Editing a minibinder against a cyanobacterial nucleotidyl transferase domain protein

The target was a polymerase nucleotidyl transferase domain-containing protein from Synechococcales.

Target sequence: MATLSAIRQERRSLRLAELKQGVRVVLEDHPLGEVWLFGSLARGDWDAFSDVDLLAISASSADARNLADALQSAGLGDDVLALSTDDWQRLRSGDDPYWRVIGAEALRLDTP

Starting binder sequence: QIEFEIKYEDLYRSGKLDKSHVPLLKADAQIAANAVEMYEKLLANPPKDKDELRLVKRLHQKAIDIKGELEDYAKALEQ

Co-folded model of the target and the binder:
């Protein structure tokens, strides 16, 4: 008998693979952009009712916002936060508990 | 019905989601399947507003995910 936990893990893996493929397509138009996953899907405790949380990262805040808009328009994330590379580095290494948690759990989606 | 209460997560975490819930799981999966069809019809003639279109795409994907999870739960618990 398959466990419900195994079902959730299999569905998470499928969702993650679909997400990576969609991100790759969007990034064709956003050179040097980065996309990171955070939240429950990144942690592994995601279910169908959970949100998909993304970070759109680029050299400038404006380029990051454009990438975030493109990801949302492609239907790839429920919450998409836009940050410059410098702000991302500063926040994930800083003292804010919210950003420390995100920095610890975040997974790159824009690389194989 | 995309925004179902998280009752299945509560049952899952407590270990109380079992074979007795199969009829409910199937009924709720059908509701999610109906929502999938509805959102697909909306996407065939999509709203012009950017924010509305983004919302429809999010709800469409959510309905797909919910349908699949509940169907898989029902199949596993029927055995």
């Amino acid at each position: 008998m398959a466990t419900l936990s195994a079902i959730r893990q299999e569905r998470r893996s499928l969702r993650l693979a679909e997400l990576k493929q969609g991100v790759r397509v969007v990034l064709e138009d956003h050179p040097l952009g980065e996309v990171w996953l955070f939240g429950s899907l990144a942690r592994g405790d995601w279910d169908a009712f959970s949100d998909v949380d993304l970070l759109a990262i680029s050299a400038s805040s404006a380029d990051a916002r454009n990438l975030a808009d493109a990801l949302q328009s492609a239907g790839l994330g429920d919450d998409v936060l836009a940050l410059s590379t410098d702000d991302w580095q500063r926040l994930r290494s800083g003292d804010d508990p919210y950003w420390r948690v995100i920095g610890a759990e975040a997974l790159r989606l824009d690389t194989p | 019905q995309i925004e179902f209460e998280i009752k299945y997560e509560d049952l899952y975490r407590s270990g109380k989601l079992d074979k007795s819930h199969v009829p409910l799981l199937k009924a709720d999966a059908q509701i999610a399947a109906n929502a999938v069809e509805m959102y697909e019809k909306l996407l065939a003639n999509p709203p012009k507003d950017k924010d509305e279109l983004r919302l429809v795409k999010r709800l469409h994907q959510k309905a797909i995910d919910i349908k699949g999870e509940l169907e898989d739960y029902a199949k596993a618990l029927e055995q």

The structures and binding effects described here, however believable, were all computed and never measured.

The first candidate carried Y12W, in the binder's first helix, where Tyr12 lay against the target's Leu4 and Arg8. It was a poorer predicted binder than the starting design, which remained the reference. Tryptophan kept the same partners, but binder Lys62 lost its hydrogen bond to the backbone of target Phe49, and binder Leu77 left target Leu4. The larger ring may have nudged the binder out of position.

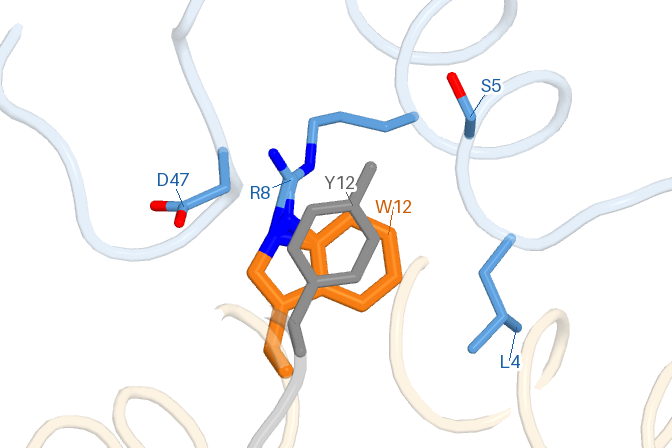
Y12W near target Leu4, Ser5, Arg8 and Asp47, with the old side chain gray, the new one orange and target residues blue. Dashes in these pictures mark polar contacts in a single prediction; the text follows the consensus of the predictions, so the two can differ.

K62E reversed a charge in the binder's third helix, where Lys62 donated hydrogen bonds to the backbone of target Phe49 and Ser50. The candidate scored far below the reference, and no reliable bound arrangement emerged. Glutamate cannot donate those bonds, and its negative charge was probably unwelcome in a region containing target Asp51 and Asp78.

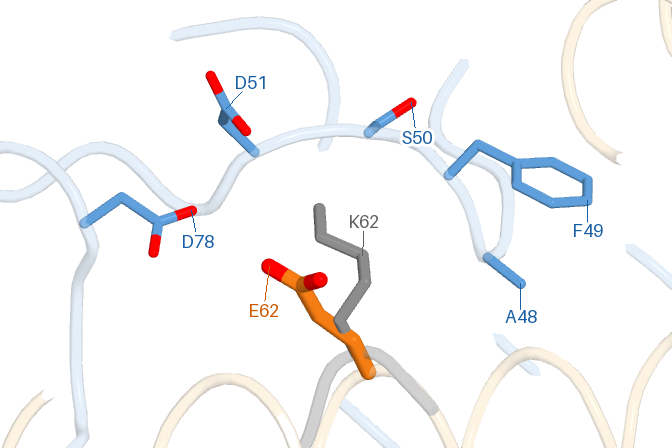
K62E with target Ala48, Phe49, Ser50, Asp51 and Asp78.

Next came E5K/K7P/E69Q. Binder Glu5 and Lys7, in the opening loop, had no lasting contact with the target. Glu69, in the third helix, touched target Arg11 and Ala48, hydrogen bonded to the Ala48 backbone, and sat near the like charge of Asp47. This candidate was predicted to bind much better and became the reference, carrying all three edits forward. Gln69 kept its hold on Ala48 and added a hydrogen bond to target Asp47, while binder Arg54 settled against target Ser73. Replacing a repulsive charge with a neutral amide may have helped in this setting. The loop edits made no steady contacts but could have altered the binder's shape, so no single edit could take the credit.

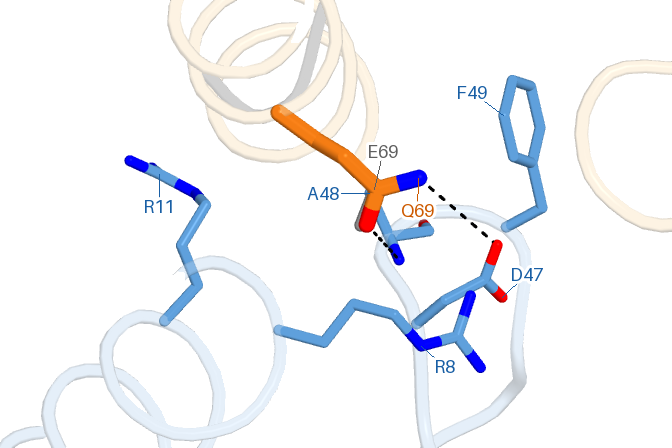
E69Q among target Arg8, Arg11, Asp47, Ala48 and Phe49.

In E9D/K57E/A76V, the edits replaced first-helix Glu9, which formed a salt bridge with target Arg8 close to Asp47, and two third-helix residues. Lys57 bonded to the backbone of target Ser73 and rested on Gly75, while Ala76 grazed target Thr3, Leu4 and Ile7. The result was expected to be a much weaker binder. Asp9 preserved the salt bridge and Val76 packed against target Ala2, Thr3 and Ile7, but Glu57 only brushed Ser73, and binder Gln61 left target Arg15. Losing the lysine's backbone bond was a plausible cause, though it was not tested alone.

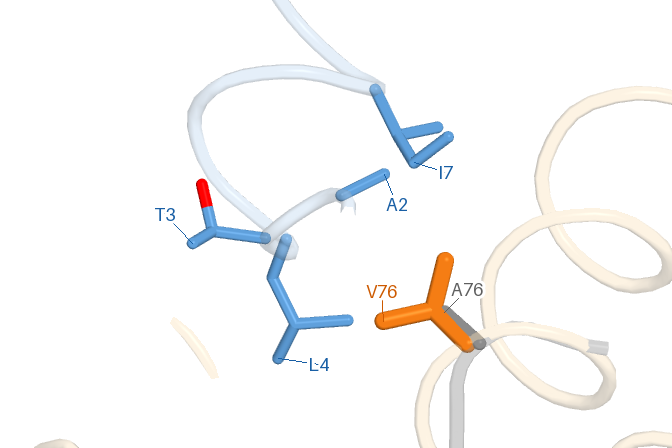
A76V beside target Ala2, Thr3, Leu4 and Ile7.

Y8N changed binder Tyr8, a loop residue that had touched target Phe49 at the start but had no steady partner in the current reference. The candidate scored above the reference and replaced it, so Asn8 was retained. Asparagine made no steady contact either, but its neighbors rearranged. Binder Ile6, Glu9 and Tyr12 gathered on target Phe49 in place of binder Phe4, and Glu9 moved away from target Arg8 and Asp47. The gain therefore seemed indirect, with the smaller residue perhaps letting this segment fit better around the target's aromatic ring.

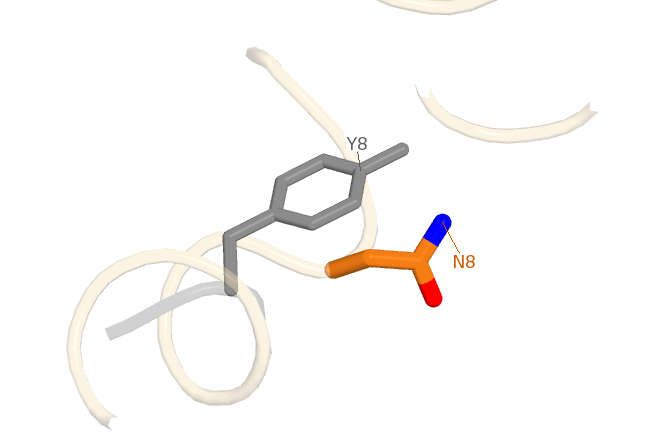
Y8N, with the old binder overlaid on the new pose and no target residue near enough to draw.

R58Y/I66Y/Q69Y put three tyrosines on the third helix. Arg58 had formed a salt bridge with target Asp78, Ile66 had covered target Ala48 and Phe49, and Gln69 had bonded to the Ala48 backbone. The candidate was a far poorer predicted binder. Tyr58 and Tyr66 stayed with the same partners, and Tyr69 spread across target Leu4, Ile7, Arg8, Arg11, Ala48 and Phe49. However, the salt bridge and backbone bond vanished, binder Arg13 lost a hydrogen bond to target Ser50, and binder Asp65 approached the like charge of target Glu18. Broader contact apparently could not make up for disrupted polar pairing.

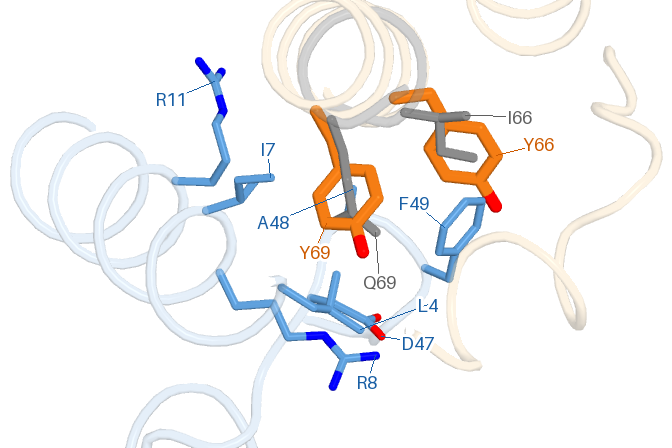
Q69Y and I66Y with target Leu4, Ile7, Arg8, Arg11, Asp47, Ala48 and Phe49.

R54Q shortened and neutralized a third-helix residue that lay against target Gln72 and Ser73, hydrogen bonding to Ser73 and to the backbone of target Asp69. It scored about level with the reference, which stayed in place. Glutamine gave up the Asp69 bond but kept the other contacts, suggesting that a neutral polar side chain was enough here.

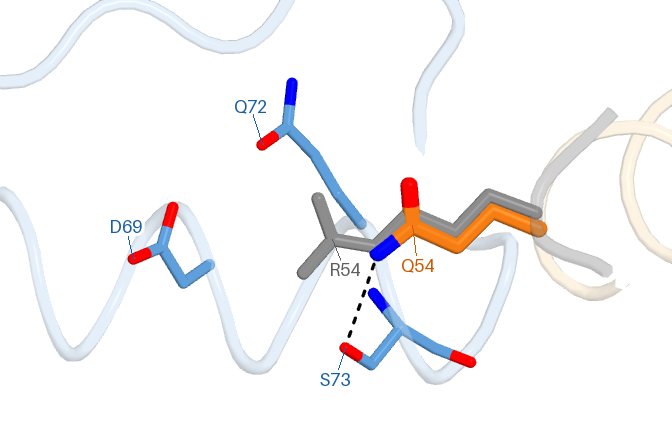
R54Q next to target Asp69, Gln72 and Ser73.

With I64V, a methyl group was trimmed from a third-helix residue that only skimmed target Arg11. Predicted binding was essentially unchanged, and the edit was not kept. Valine was just as peripheral, so the position probably contributed little to the interface.

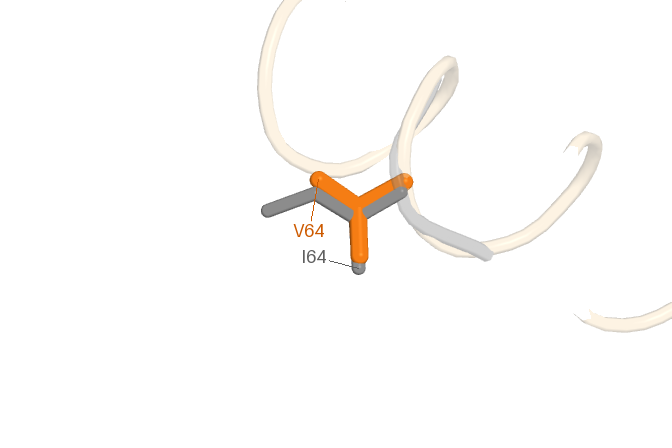
I64V, with no target residue close enough to be shown.

R13P/R54F/K57W replaced three basic binder residues. Arg13, in the first helix, now paired with target Asp47, lay on Phe49 and bonded to Ser50, while Arg54 and Lys57 both hydrogen bonded to target Ser73. This combination was predicted to bind far worse. Pro13 hardly reached Asp47, Phe54 merely leaned on Ser73, and Trp57 lay over target Ala74 and Gly75. Binder Lys62 also lost a salt bridge it had been making with target Asp51. Stripping polar links from separate patches probably hurt, and proline may have distorted the helix as well.

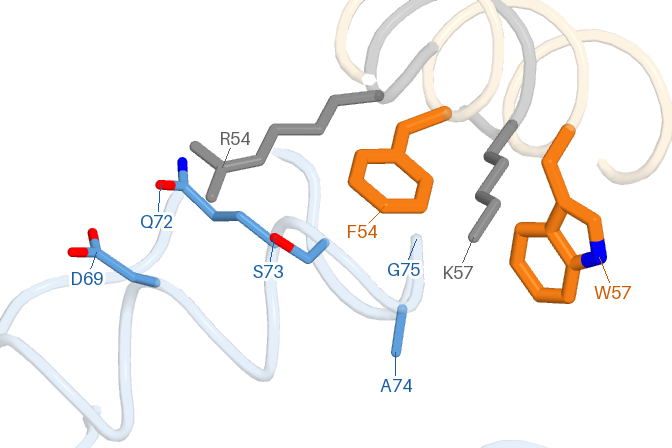
R54F and K57W with target Asp69, Gln72, Ser73, Ala74 and Gly75.

E9Q removed the charge from binder Glu9, which by then rested on target Phe49. The candidate was neither a better nor a poorer predicted binder, and the reference stood. Glutamine made the same contact, which likely depended on the side chain's carbon atoms more than its charge.

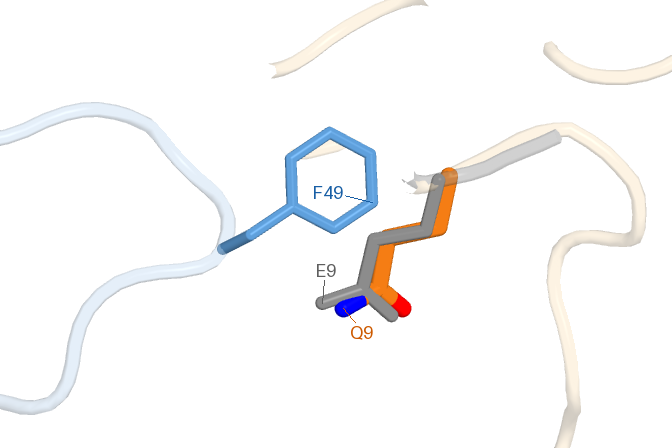
E9Q against target Phe49.

E9R/R58K/Q69E changed that same Phe49 contact, along with binder Arg58, the partner of target Asp78, and binder Gln69, bonded to the backbone of target Ala48. It scored about the same as the reference and was not adopted. Arg9 still lay on Phe49, and Lys58 traded the salt bridge for a bond to the Asp78 backbone. Glu69 kept the Ala48 bond, although it again sat near the negative charge of target Asp47. Either the other edits compensated or that repulsion cost little, which cautioned against attributing the earlier large gain to E69Q alone.

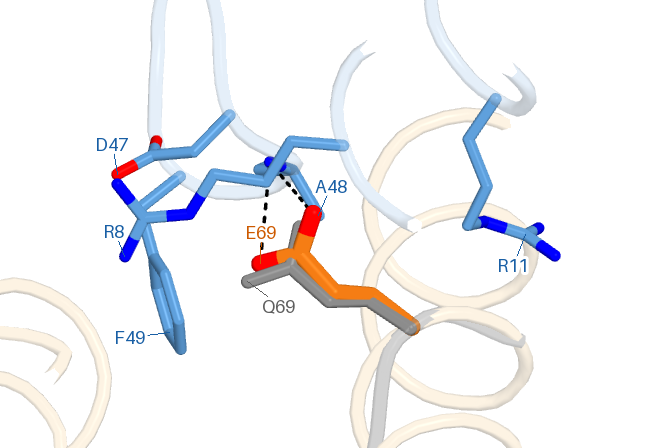
Q69E surrounded by target Arg8, Arg11, Asp47, Ala48 and Phe49.

Y12L/G15Y/Q69I altered binder Tyr12, which packed against target Phe49, loop residue Gly15, at the fringe of target Leu4, and Gln69, with its bond to target Ala48. The candidate was expected to be a far weaker binder. Leu12 stayed on Phe49, Tyr15 reached target Arg8, and Ile69 contacted Arg8, Arg11 and Ala48 without the backbone bond. That missing bond may have mattered, as may the loss of a flexible glycine from the loop.

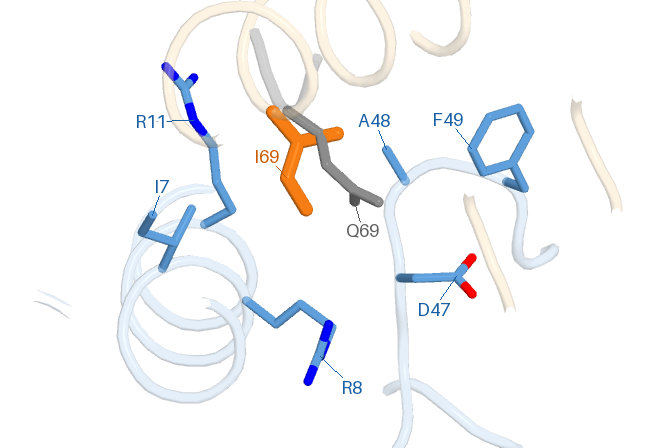
Q69I with target Ile7, Arg8, Arg11, Asp47, Ala48 and Phe49.

Q69H changed binder Gln69 by itself, replacing the amide that bonded to the backbone of target Ala48. It scored below the reference. Histidine still touched Ala48 but made no such bond, and binder Leu77 slipped off target Leu4. A shared feature suggested a reason: glutamine and glutamate both reached this backbone, whereas tyrosine, isoleucine and histidine did not, and each of those appeared in a poorer predicted binder.

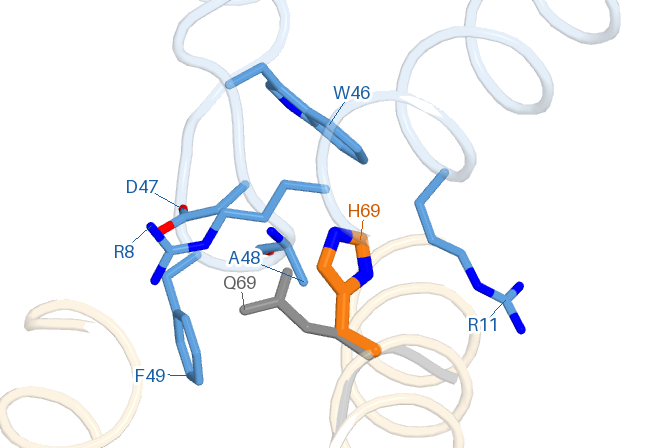
Q69H near target Arg8, Arg11, Trp46, Asp47, Ala48 and Phe49.

R13K/R54Y/K62L edited binder Arg13, which held target Asp47, Phe49 and Ser50, binder Arg54, bonded to target Asp69 and Ser73, and binder Lys62, linked to target Phe49, Ser50 and Asp51. The candidate was predicted to bind worse. Lys13 retained only its contact with Phe49, Tyr54 only that with target Gln72, and Leu62 scarcely touched target Ala48. The loss of polar links at all three positions was the likely cause. Even lysine, despite sharing arginine's charge, did not reproduce its bonds at position 13.

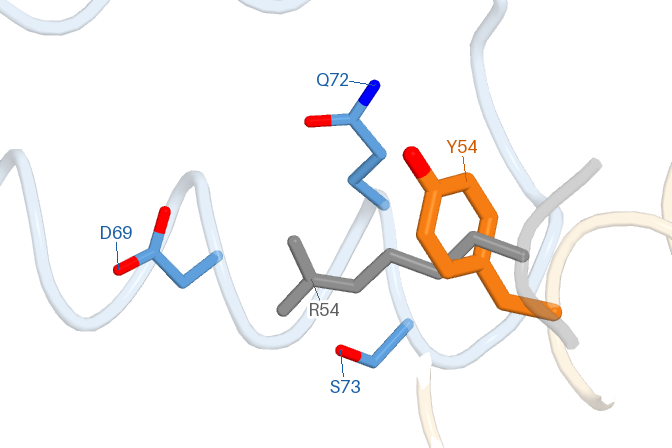
R54Y beside target Asp69, Gln72 and Ser73.

L17M exchanged a binder loop residue that nestled against target Leu4. Its score was close to that of the reference, so leucine remained. Methionine made the same contact, suggesting that either hydrophobic side chain could serve.

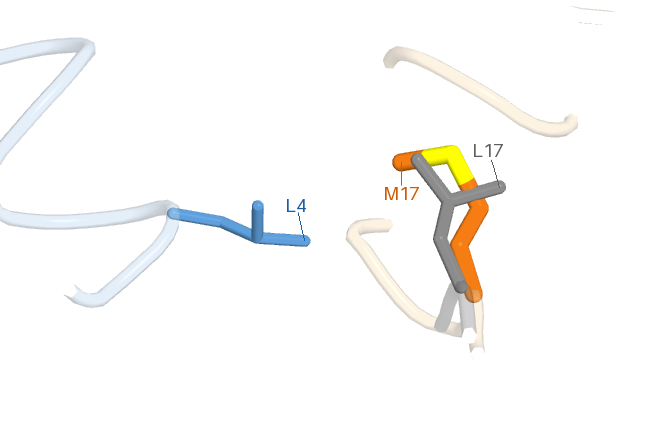
L17M against target Leu4.

R13Y/D65H/Y73F replaced binder Arg13, again at target Asp47, Phe49 and Ser50, and two third-helix residues. Asp65 formed a salt bridge with target Arg15 and touched Trp46 and Ala48, while Tyr73 covered target Leu4, Ile7 and Arg8 and hydrogen bonded to Arg8. The result was a poorer predicted binder. Tyr13 had no stable partner, His65 shifted to target Leu14 and Arg15 and bonded to Glu18, and Phe73 kept the packing without the hydrogen bond. Binder Asp72 also lost its salt bridge with target Arg11. The new bond probably could not offset the broken charge pairs, although the edits could not be judged separately.

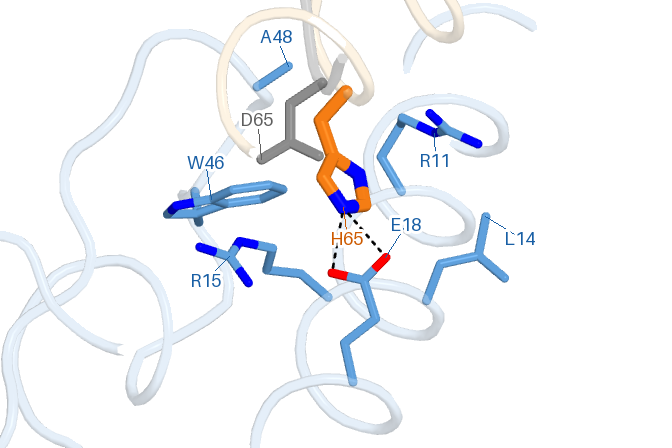
D65H with target Arg11, Leu14, Arg15, Glu18, Trp46 and Ala48.

Q61H placed a ring at third-helix position 61, where glutamine rested against target Arg15. It was expected to bind about as well as the reference and was not carried forward. Histidine preserved the contact, which apparently did not require an amide.

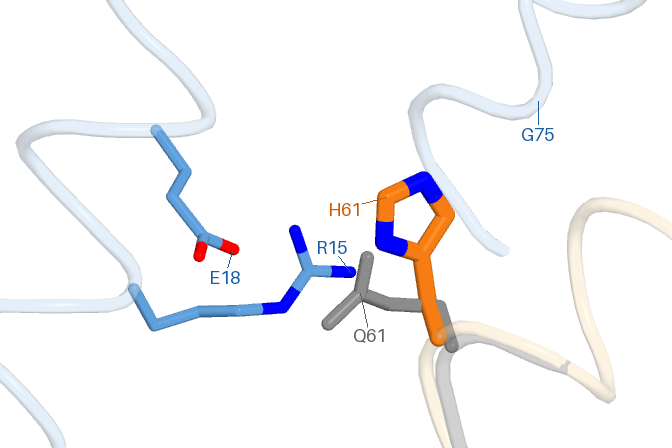
Q61H near target Arg15, Glu18 and Gly75.

The best design overall was thus the reference carrying E5K/K7P/Y8N/E69Q. It was predicted to bind far better than the starting design, with a confidently modelled interface.

Final binder sequence: QIEFKIPNEDLYRSGKLDKSHVPLLKADAQIAANAVEMYEKLLANPPKDKDELRLVKRLHQKAIDIKGQLEDYAKALEQ

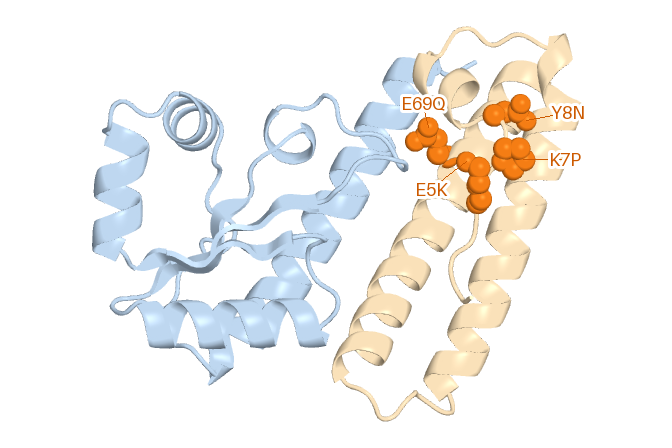
The whole final complex, with the target pale blue, the binder pale orange and side chains that differ from the start shown as orange spheres.

The predictions favored a binder that met the target's loop from Asp47 to Asp51 with both polar bonds and packing. The clearest preferences, supported by single edits, were lysine at binder position 62, a side chain such as glutamine at 69 that could reach the target's Ala48 backbone, and asparagine over tyrosine at 8. Binder Arg13 supplied further bonds to this loop, while Ile6, Glu9, Tyr12 and Ile66 enclosed target Phe49.

Elsewhere, the favored design paired binder Asp65 and Asp72 with target Arg15 and Arg11, placed hydrogen bond donors at 54 and 57 toward target Ser73, and offered a basic residue at 58 to target Asp78. Binder Leu17, Tyr73 and Leu77 covered the hydrophobic patch around target Leu4. Support for these roles came largely from contacts and combined edits, so it was less certain. Positions 9, 17, 54, 61 and 64 tolerated modest substitutions without predicted gain. The predictions disfavored glutamate at 62, tryptophan at 12, histidine at 69, and combinations that traded hydrogen bonds and salt bridges for bulky or hydrophobic contact.